# Fitting a minibinder to the loops of a Daphnia protein

A phenylalanine sits beside a methionine in a loop of the Daphnia nuclear receptor 2C2-associated protein, offering a binder an aromatic ring to lean on. That protein is the target here, and the starting design is a 64-residue minibinder that meets it with two helices. Everything said about binding rests on evaluating predicted interfaces, so structures and outcomes alike are computed, not measured.

Target: MTLIPSKDITAKVSSVLGREVKSYGKQFLFDGCDQTCWNSDEGTPQWVMVQFAKPVPVTKFEIQFQGGFAAKSICLQRTSTDSGVTKLETIKTYYPEDVNSIQSFHIPDTPLLTDNLKFLFPEGTDMFGRMIVYKLNLYQDL

Starting binder: NRRIRSKKAWVKQTKEELRDFTEEYENIGDKNSKEGKETLAKVEYLIKLLALLEVDLQETIASQ

A model of the two together, with the target as the first chain:
């Protein structure tokens, strides 16, 4: 299993705390730095979308939250477009712990060949719907 | 040390929120109203969150 390099990932996030993109934006999810993070704004749901230039055989992901601002669940999804119709597929729902340590989750029926993924966080542990993610590592079968 | 500054900022913000909602709760005339119960729930939550964040901050400082 090989880490997908940050240069191969284009990302969007649901929100950024106070719209302070330089401080808390999506770029910090993939930079490998424990000192930087994505901070969402208030509300639910929160999400991270990733796009690859070419389909990638994804095998697992790792995620690190700030305890107190974690997800109660992660719905891993992807989209496909067939004859102009975009269809959303839920691959699996995961239930991470509300802890500071990095957590690993395997994708079923691996590798999943896809050019996109969505990490939907329908509900977080914070009453106000705030999320803090230090890392989101994606792994491929090479 | 950016992580410690960020965690300190969250502790400070949580203390400010706890203070503000505690004051709001004290000023509610009917504490058994929906508004009173919802404000109390926020206060109780922020007490728990603050305790968690303070412990995590101290552990992060100690690990430097």
């Amino acid at each position: 299993m090989t880490l997908i390099p940050s240069k191969d990932i284009t990302a969007k996030v649901s929100s950024v705390l106070g719209r302070e993109v330089k401080s808390y934006g999506k770029q910090f999810l993939f930079d490998g730095c424990d000192q930087t993070c994505w901070n969402s704004d208030e509300g639910t749901p929160q999400w991270v979308m990733v796009q690859f230039a070419k389909p990638v055989p994804v095998t697992k992901f790792e995620i690190q939250f700030q305890g107190g601002f974690a997800a109660k669940s992660i719905c891993l999804q992807r989209t496909s477009t067939d004859s102009g119709v975009t269809k959303l597929e839920t691959i699996k729902t995961y239930y991470p712990e509300d802890v500071n340590s990095i957590q690993s989750f395997h994708i079923p029926d691996t590798p999943l060949l896809t050019d996109n993924l969505k990490f939907l966080f329908p509900e977080g542990t914070d009453m106000f719907g705030r999320m803090i993610v230090y890392k989101l590592n994606l792994y491929q079968d090479l | 040390n950016r992580r410690i500054r960020s965690k300190k900022a969250w502790v400070k913000q949580t203390k400010e929120e706890l203070r503000d909602f505690t004051e709001e709760y004290e000023n509610i005339g009917d504490k058994n109203s929906k508004e009173g119960k919802e404000t109390l729930a926020k206060v109780e939550y922020l007490i728990k969150l603050l305790a968690l964040l303070e412990v995590d901050l101290q552990e992060t400082i100690a690990s430097q």

Each mutant is made from the current lead, initially the starting design. Substituted residues always belong to the binder, and the partners they contact belong to the target.

## Helix 2 and the target's loops

Binder Asp56, on helix 2, hydrogen-bonds to target Gln66 and Asn100. What does p.Asp56Asn do?

Predicted binding is reduced. Asn56 bonds to the backbone of target Gly67 instead, and binder Arg3 loses contacts with Asp34 and Gln35. A carboxylate, which accepts hydrogen bonds at both oxygens, probably suits the target's amides better than another amide does.

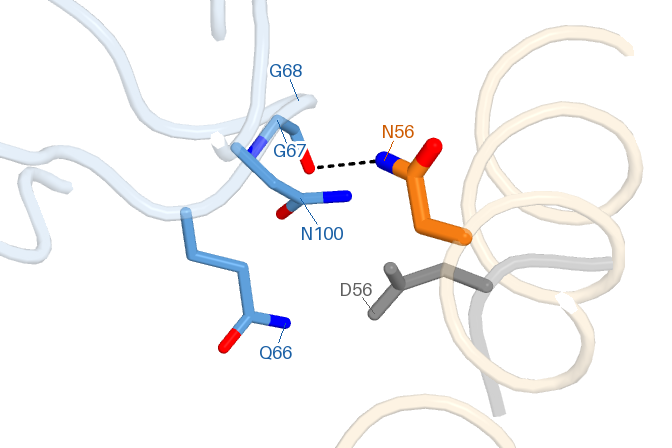
The p.Asp56Asn substitution near target Gln66, Gly67 and Asn100, with the old side chain gray, the new one orange and target residues blue. Each close-up shows one of several predicted models, with close polar atoms joined by dashes; the text counts only contacts that most of the models share.

Binder Lys42 lies against target Met127 and the loop phenylalanine, Phe128. How does p.Lys42Arg fare?

Predicted affinity falls. Arg42 keeps Phe128 but lets go of Met127; elsewhere, binder Trp10 gains contacts while Arg3 loses some. Since the charge is preserved, side-chain shape seems to matter here.

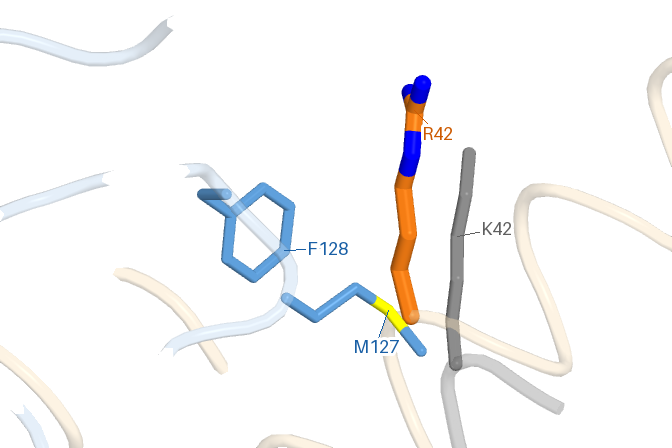
The p.Lys42Arg substitution beside target Met127 and Phe128.

One turn along, binder Leu46 also rests on Phe128. What follows from p.Leu46His?

The substitution is predicted to be severely damaging, and no reliable complex emerges. A polar imidazole is probably a poor replacement for leucine against a nonpolar ring.

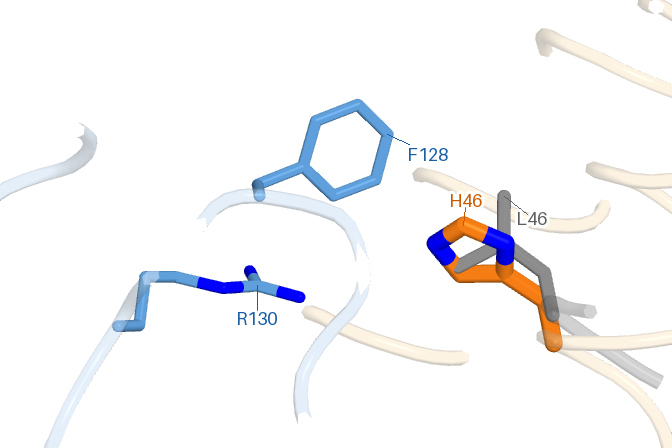
The p.Leu46His substitution with target Phe128 and Arg130.

Binder Lys7, on helix 1, only grazes target Gln66, Asn100 and Tyr134, while Asp56 bonds to Gln66 and Asn100. What happens with p.Lys7Arg/p.Asp56Glu?

Predicted binding is sharply reduced, and the binder cannot be placed with confidence. Larger side chains may crowd this shared polar patch, though neither substitution can be blamed alone.

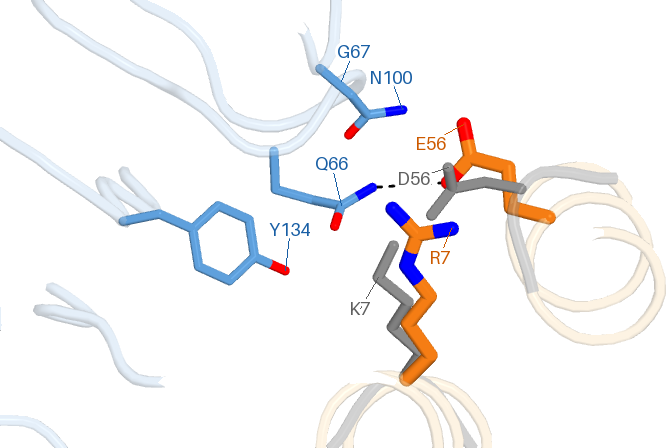
The p.Lys7Arg/p.Asp56Glu pair near target Gln66, Asn100 and Tyr134.

Binder Tyr45 lies along target Asp126, Met127 and Phe128, hydrogen-bonding to Asp126 and the Met127 backbone, and Leu46 touches Phe128. What is expected of p.Tyr45His/p.Leu46Asn?

Predicted affinity falls steeply, leaving no trustworthy pose. Losing the nonpolar leucine is a plausible cause, as with p.Leu46His, but this mutant cannot separate the substitutions.

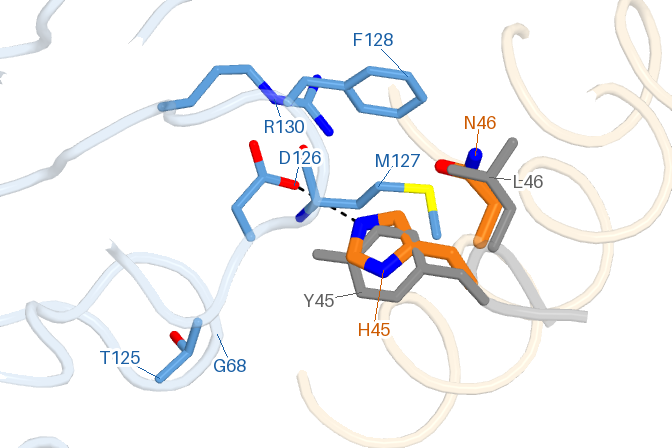
The p.Tyr45His/p.Leu46Asn pair beside target Asp126, Met127 and Phe128.

## Helix 1, from target Tyr134 to Arg130

Binder Ser6 has no stable partner, and Lys7 merely brushes Gln66, Asn100 and Tyr134. How does p.Ser6Phe/p.Lys7Asn compare with the starting design?

Predicted binding is improved, and this mutant becomes the current lead. Phe6 settles against target Tyr24, Cys37, Asn39 and Ile132, while Asn7 hydrogen-bonds to Tyr134. Binder Arg3 adds a salt bridge to Asp34 and a hydrogen bond to Tyr134, and Trp10 bonds to Asn39. Covering a partly nonpolar patch probably helps, although the new polar contacts may contribute too.

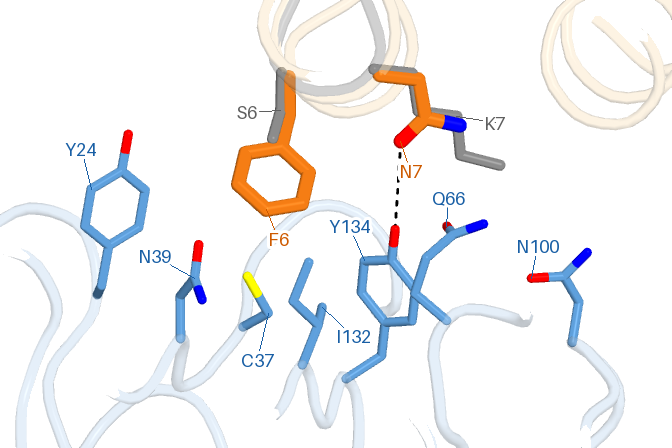
The p.Ser6Phe/p.Lys7Asn pair among target Tyr24, Cys37, Asn39, Ile132 and Tyr134.

Binder Arg3 now engages Asp34, Gln35 and Tyr134, while Trp10 bonds to Asn39 and presses on Phe69, Arg130 and Ile132. What does p.Arg3Ile/p.Trp10Gln do?

The pair is predicted to be highly damaging, with no dependable binding geometry. It removes both a charged hydrogen-bond donor and a broad aromatic surface, and either loss might be enough.

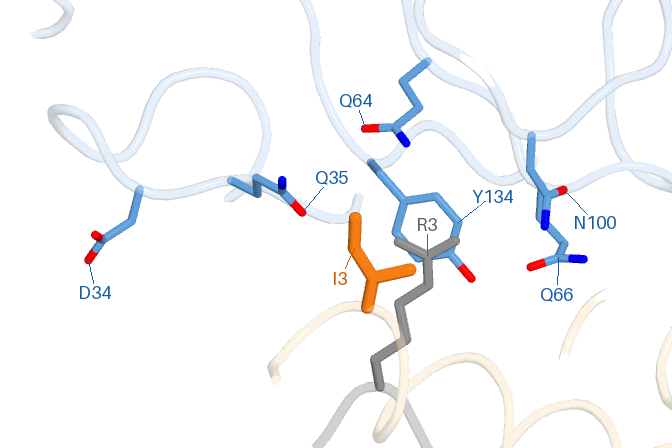
The p.Arg3Ile substitution near target Asp34, Gln35 and Tyr134.

With binder Asn7 bonded to Tyr134, and Lys42 on the other helix touching Met127 and Phe128, what comes of p.Asn7Gln/p.Lys42Arg?

Predicted binding is greatly reduced. Gln7 loses the Tyr134 bond, although Arg42 retains both loop partners. Binder Phe6 also parts from Ile132, and Trp10 loses its Asn39 bond. The longer amide may unsettle helix 1, but p.Lys42Arg is already unfavorable alone.

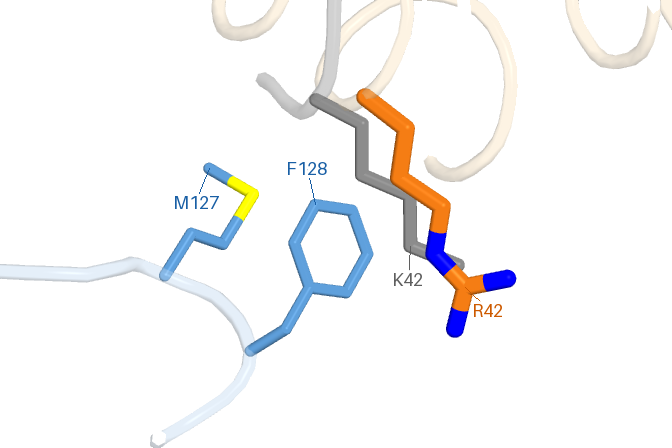
The p.Lys42Arg substitution with target Met127 and Phe128.

Binder Glu17 forms a salt bridge with target Arg130, and Ala41 on helix 2 just reaches Met127. What is the effect of p.Glu17Gly/p.Ala41Gly?

Predicted affinity falls a long way. Gly17 has no lasting contact, while Gly41 still skims Met127. The missing salt bridge is one likely cost, and glycine's tendency to destabilize helices is another.

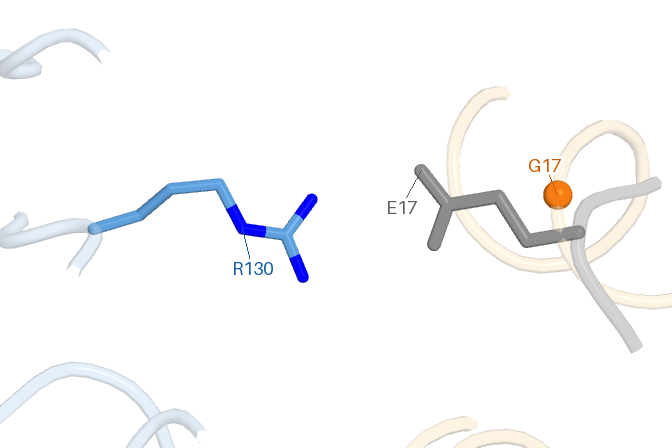
The p.Glu17Gly substitution opposite target Arg130.

Binder Arg3 pairs with Asp34 and contacts Gln35 and Tyr134; Lys42 leans on Met127 and Phe128. How does p.Arg3Asp/p.Lys42Val fare?

It is predicted to be strongly damaging, and its pose is uncertain. Asp3 would bring a negative charge toward target Asp34, while the short, branched valine may fail to reach the loop. Either could be responsible.

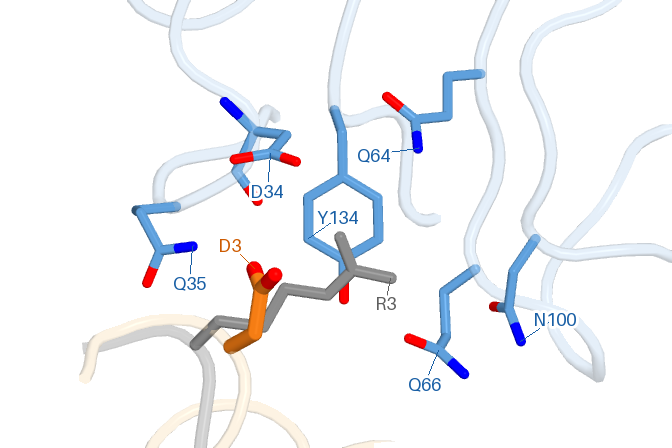
The p.Arg3Asp substitution, laid onto the earlier design's pose, near target Asp34, Gln35 and Tyr134.

## Around target Met127 and Phe69

Binder Leu49 sits against target Phe69, and Lys42 against Met127 and Phe128. What happens with p.Lys42Tyr/p.Leu49Lys?

Predicted binding is much reduced, with no credible complex to inspect. Burying lysine's charge against Phe69 would probably be costly, though the bulky tyrosine may also interfere.

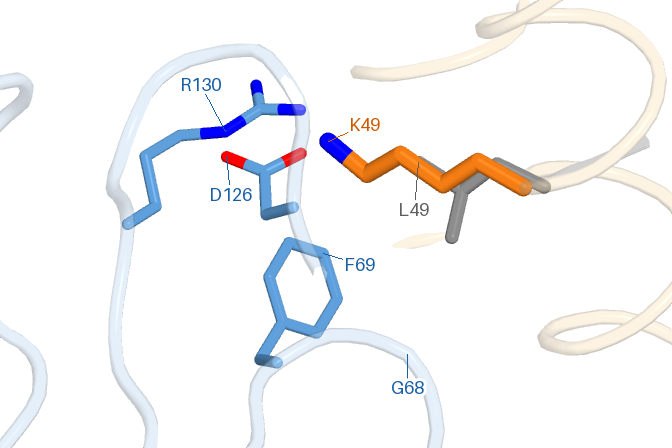
The p.Leu49Lys substitution, superimposed on the earlier design's pose, with target Gly68, Phe69, Asp126 and Arg130.

Binder Tyr45 still spans Asp126, Met127 and Phe128, bonding to Asp126 and the Met127 backbone. What does p.Tyr45His do alone?

Predicted affinity rises, and His45 joins the current lead. It preserves the tyrosine's packing and hydrogen bonds, and binder Leu53 gains contact with Gln66. The smaller ring may fit more comfortably, but such similar contacts explain little. The result also points to Asn46 as the likelier problem in p.Tyr45His/p.Leu46Asn.

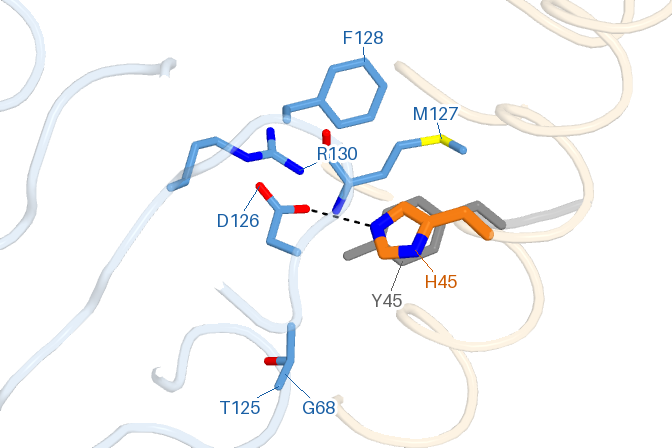
The p.Tyr45His substitution alongside target Asp126, Met127 and Phe128.

Binder Ala41 makes only glancing contact with Met127. What follows from p.Ala41Tyr?

This substitution is predicted to be very damaging, and the binder has no convincing placement. There may be too little room for a large ring, since a light contact need not mean empty space.

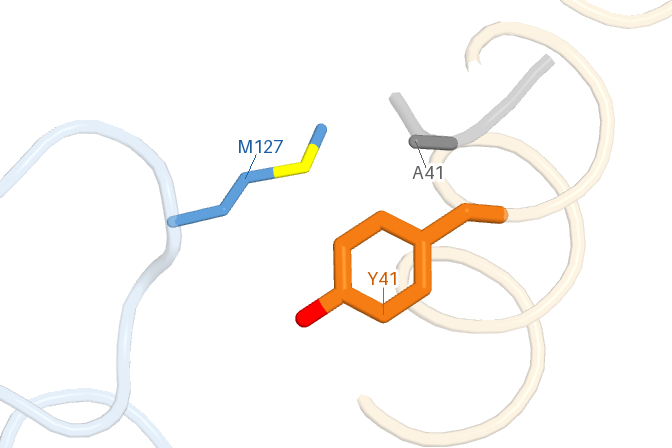
The p.Ala41Tyr substitution next to target Met127.

Binder Asn1, ahead of helix 1, scarcely meets Gln35, whereas Trp10 bonds to Asn39 and covers Phe69, Arg130 and Ile132. How does p.Asn1Arg/p.Trp10Tyr compare?

Predicted affinity falls sharply. Arg1 only grazes Asp34. Tyr10 touches Gln66 and Ile132 but gives up Asn39, Phe69 and Arg130, and binder Arg3 loses hydrogen bonds to Asp34 and Gln35. Tyrosine probably cannot span the surface that the fused indole rings cover, although its effect is not isolated.

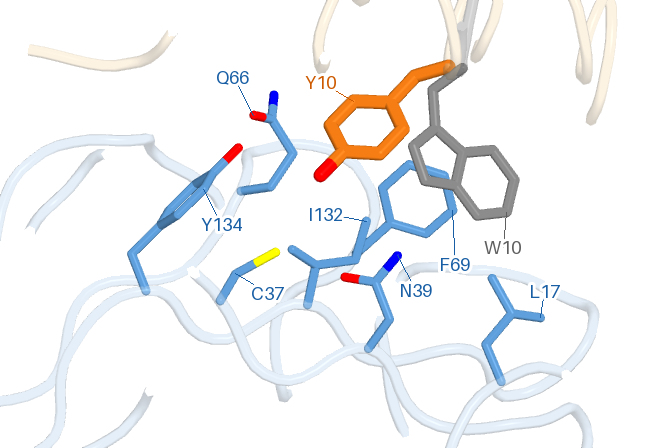
The p.Trp10Tyr substitution among target Asn39, Gln66, Phe69 and Ile132.

On helix 2, binder Leu52 rests on Gly67, and Leu53 on Gln66 and Phe69. What is expected of p.Leu52Asn/p.Leu53Tyr?

Predicted binding is heavily reduced, and no pose can be trusted. Asparagine offers less nonpolar surface and tyrosine demands more room, so either might spoil the fit against this glycine-containing loop.

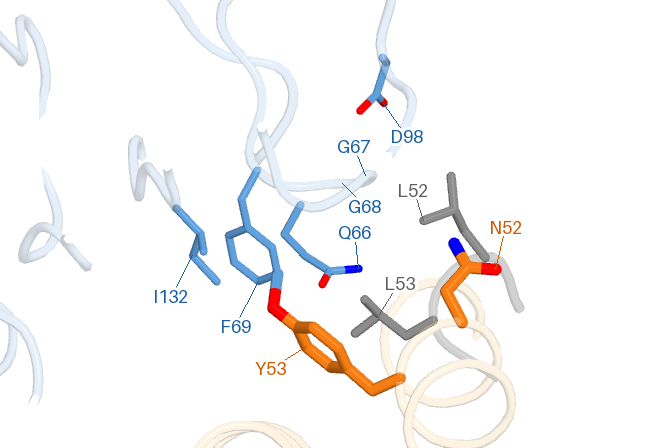
The p.Leu52Asn/p.Leu53Tyr pair by target Gln66, Gly67, Gly68 and Phe69.

## The start of helix 1 and the edges of the site

Binder Arg3 bonds to the Asp34 backbone, uses its own backbone to bond to Gln35, and lies against Gln35 and Tyr134. Binder Asn7 bonds to Tyr134. What does p.Arg3Lys/p.Asn7Leu do?

The pair is predicted to be advantageous, and both substitutions are carried forward. Lys3 keeps the Gln35 and Tyr134 contacts without the Asp34 bond, while Leu7 only brushes Gln66 and Tyr134. The contacts do not explain the gain; leucine's greater preference for helices is one possibility.

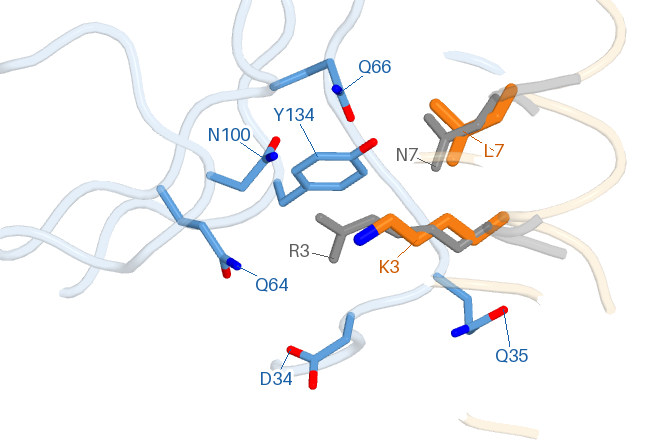
The p.Arg3Lys/p.Asn7Leu pair near target Asp34, Gln35, Gln66 and Tyr134.

With binder Lys3 against Gln35 and Tyr134, and Lys42 against Met127 and Phe128, what comes of p.Lys3Tyr/p.Lys42Ile?

Predicted affinity falls steeply. Tyr3 keeps the packing and gains hydrogen bonds to Gln66 and Asn100, but loses its backbone bond to Gln35. Ile42 loses Met127, and binder His45 loses Phe128. A looser hold on that loop, or the removal of positive charge, may outweigh the new bonds.

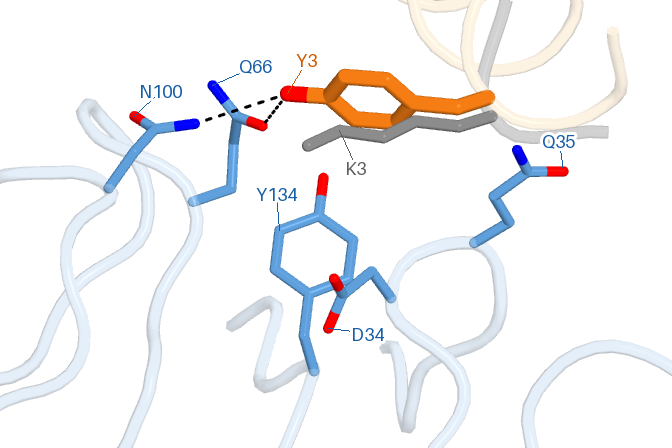
The p.Lys3Tyr substitution with target Gln35, Gln66, Asn100 and Tyr134.

Binder Phe6 contacts Tyr24, Cys37, Asn39 and Ile132, while Gln13 hardly reaches Arg130. How does p.Phe6Met/p.Gln13Arg fare?

Predicted binding is improved, making this mutant the current lead. Met6 nestles against Cys37, Ile132 and Tyr134, and Arg13 forms a salt bridge with target Glu42, despite approaching the positive Arg130. Binder Arg2 gains Phe28, and Trp10 gains Leu17. Flexible nonpolar packing, the new charge pair or both could account for the gain.

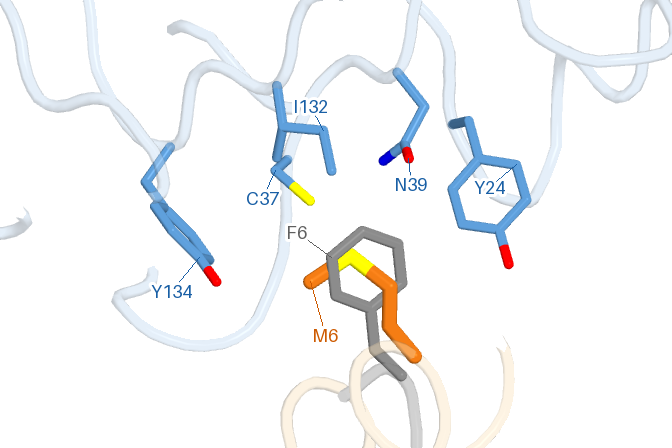
The p.Phe6Met substitution among target Tyr24, Cys37, Ile132 and Tyr134.

On helix 2, binder Glu38 has no consistent partner, and Leu52 touches Gly67. What is the effect of p.Glu38Met/p.Leu52Phe?

Predicted binding is reduced, so neither substitution is kept. Met38 skims Met127, and Phe52 covers both Gly67 and Gly68. The added contact brings no net benefit, and the cause of the decline is unclear.

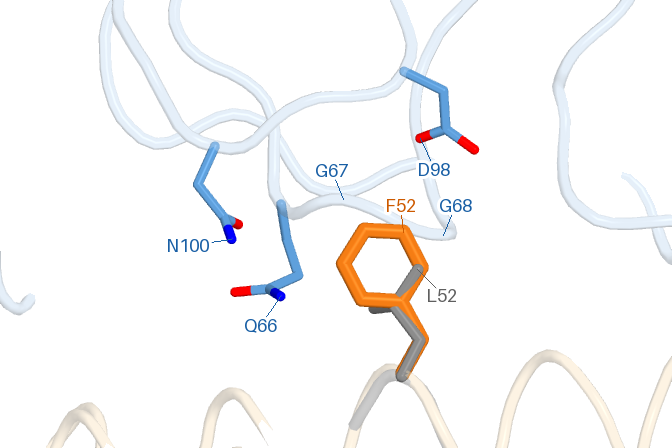
The p.Leu52Phe substitution beside target Gly67 and Gly68.

## The interface as a whole

The best design carries p.Arg3Lys/p.Ser6Met/p.Lys7Leu/p.Gln13Arg/p.Tyr45His. Its predicted binding is greatly improved over the start, and its interface is modelled with confidence.

Final binder: NRKIRMLKAWVKRTKEELRDFTEEYENIGDKNSKEGKETLAKVEHLIKLLALLEVDLQETIASQ

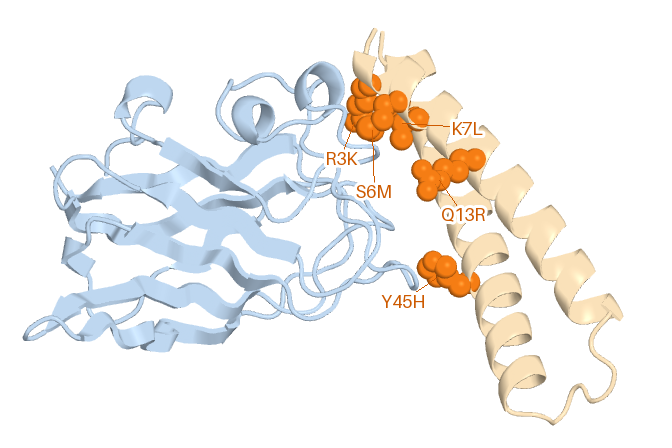
The whole final complex, with the target pale blue, the binder pale orange and side chains that differ from the start as orange spheres.

On binder helix 1, the predictions favor tryptophan at position 10, spanning target Leu17, Phe69, Arg130 and Ile132 while bonding to Asn39. They also favor a sizeable nonpolar residue at 6, against Cys37 and Ile132, and lysine or arginine at 3, beside Gln35 and Tyr134. Binder Arg13 and Glu17 supply opposite charges for target Glu42 and Arg130, while position 7 can do without a hydrogen bond. All these preferences are inferred from paired substitutions.

On helix 2, the predictions favor Lys42, His45 and Leu46 around target Phe128, a small alanine at 41, and Asp56 facing Gln66 and Asn100, each supported by a single substitution. Paired substitutions suggest keeping the leucines at 49, 52 and 53 against the target loop from Gly67 to Phe69. The changes to avoid, according to the predictions, are polar replacements for the interface leucines, large rings at 41, 52 or 53, glycines within the helices, and a neutral amide in place of Asp56.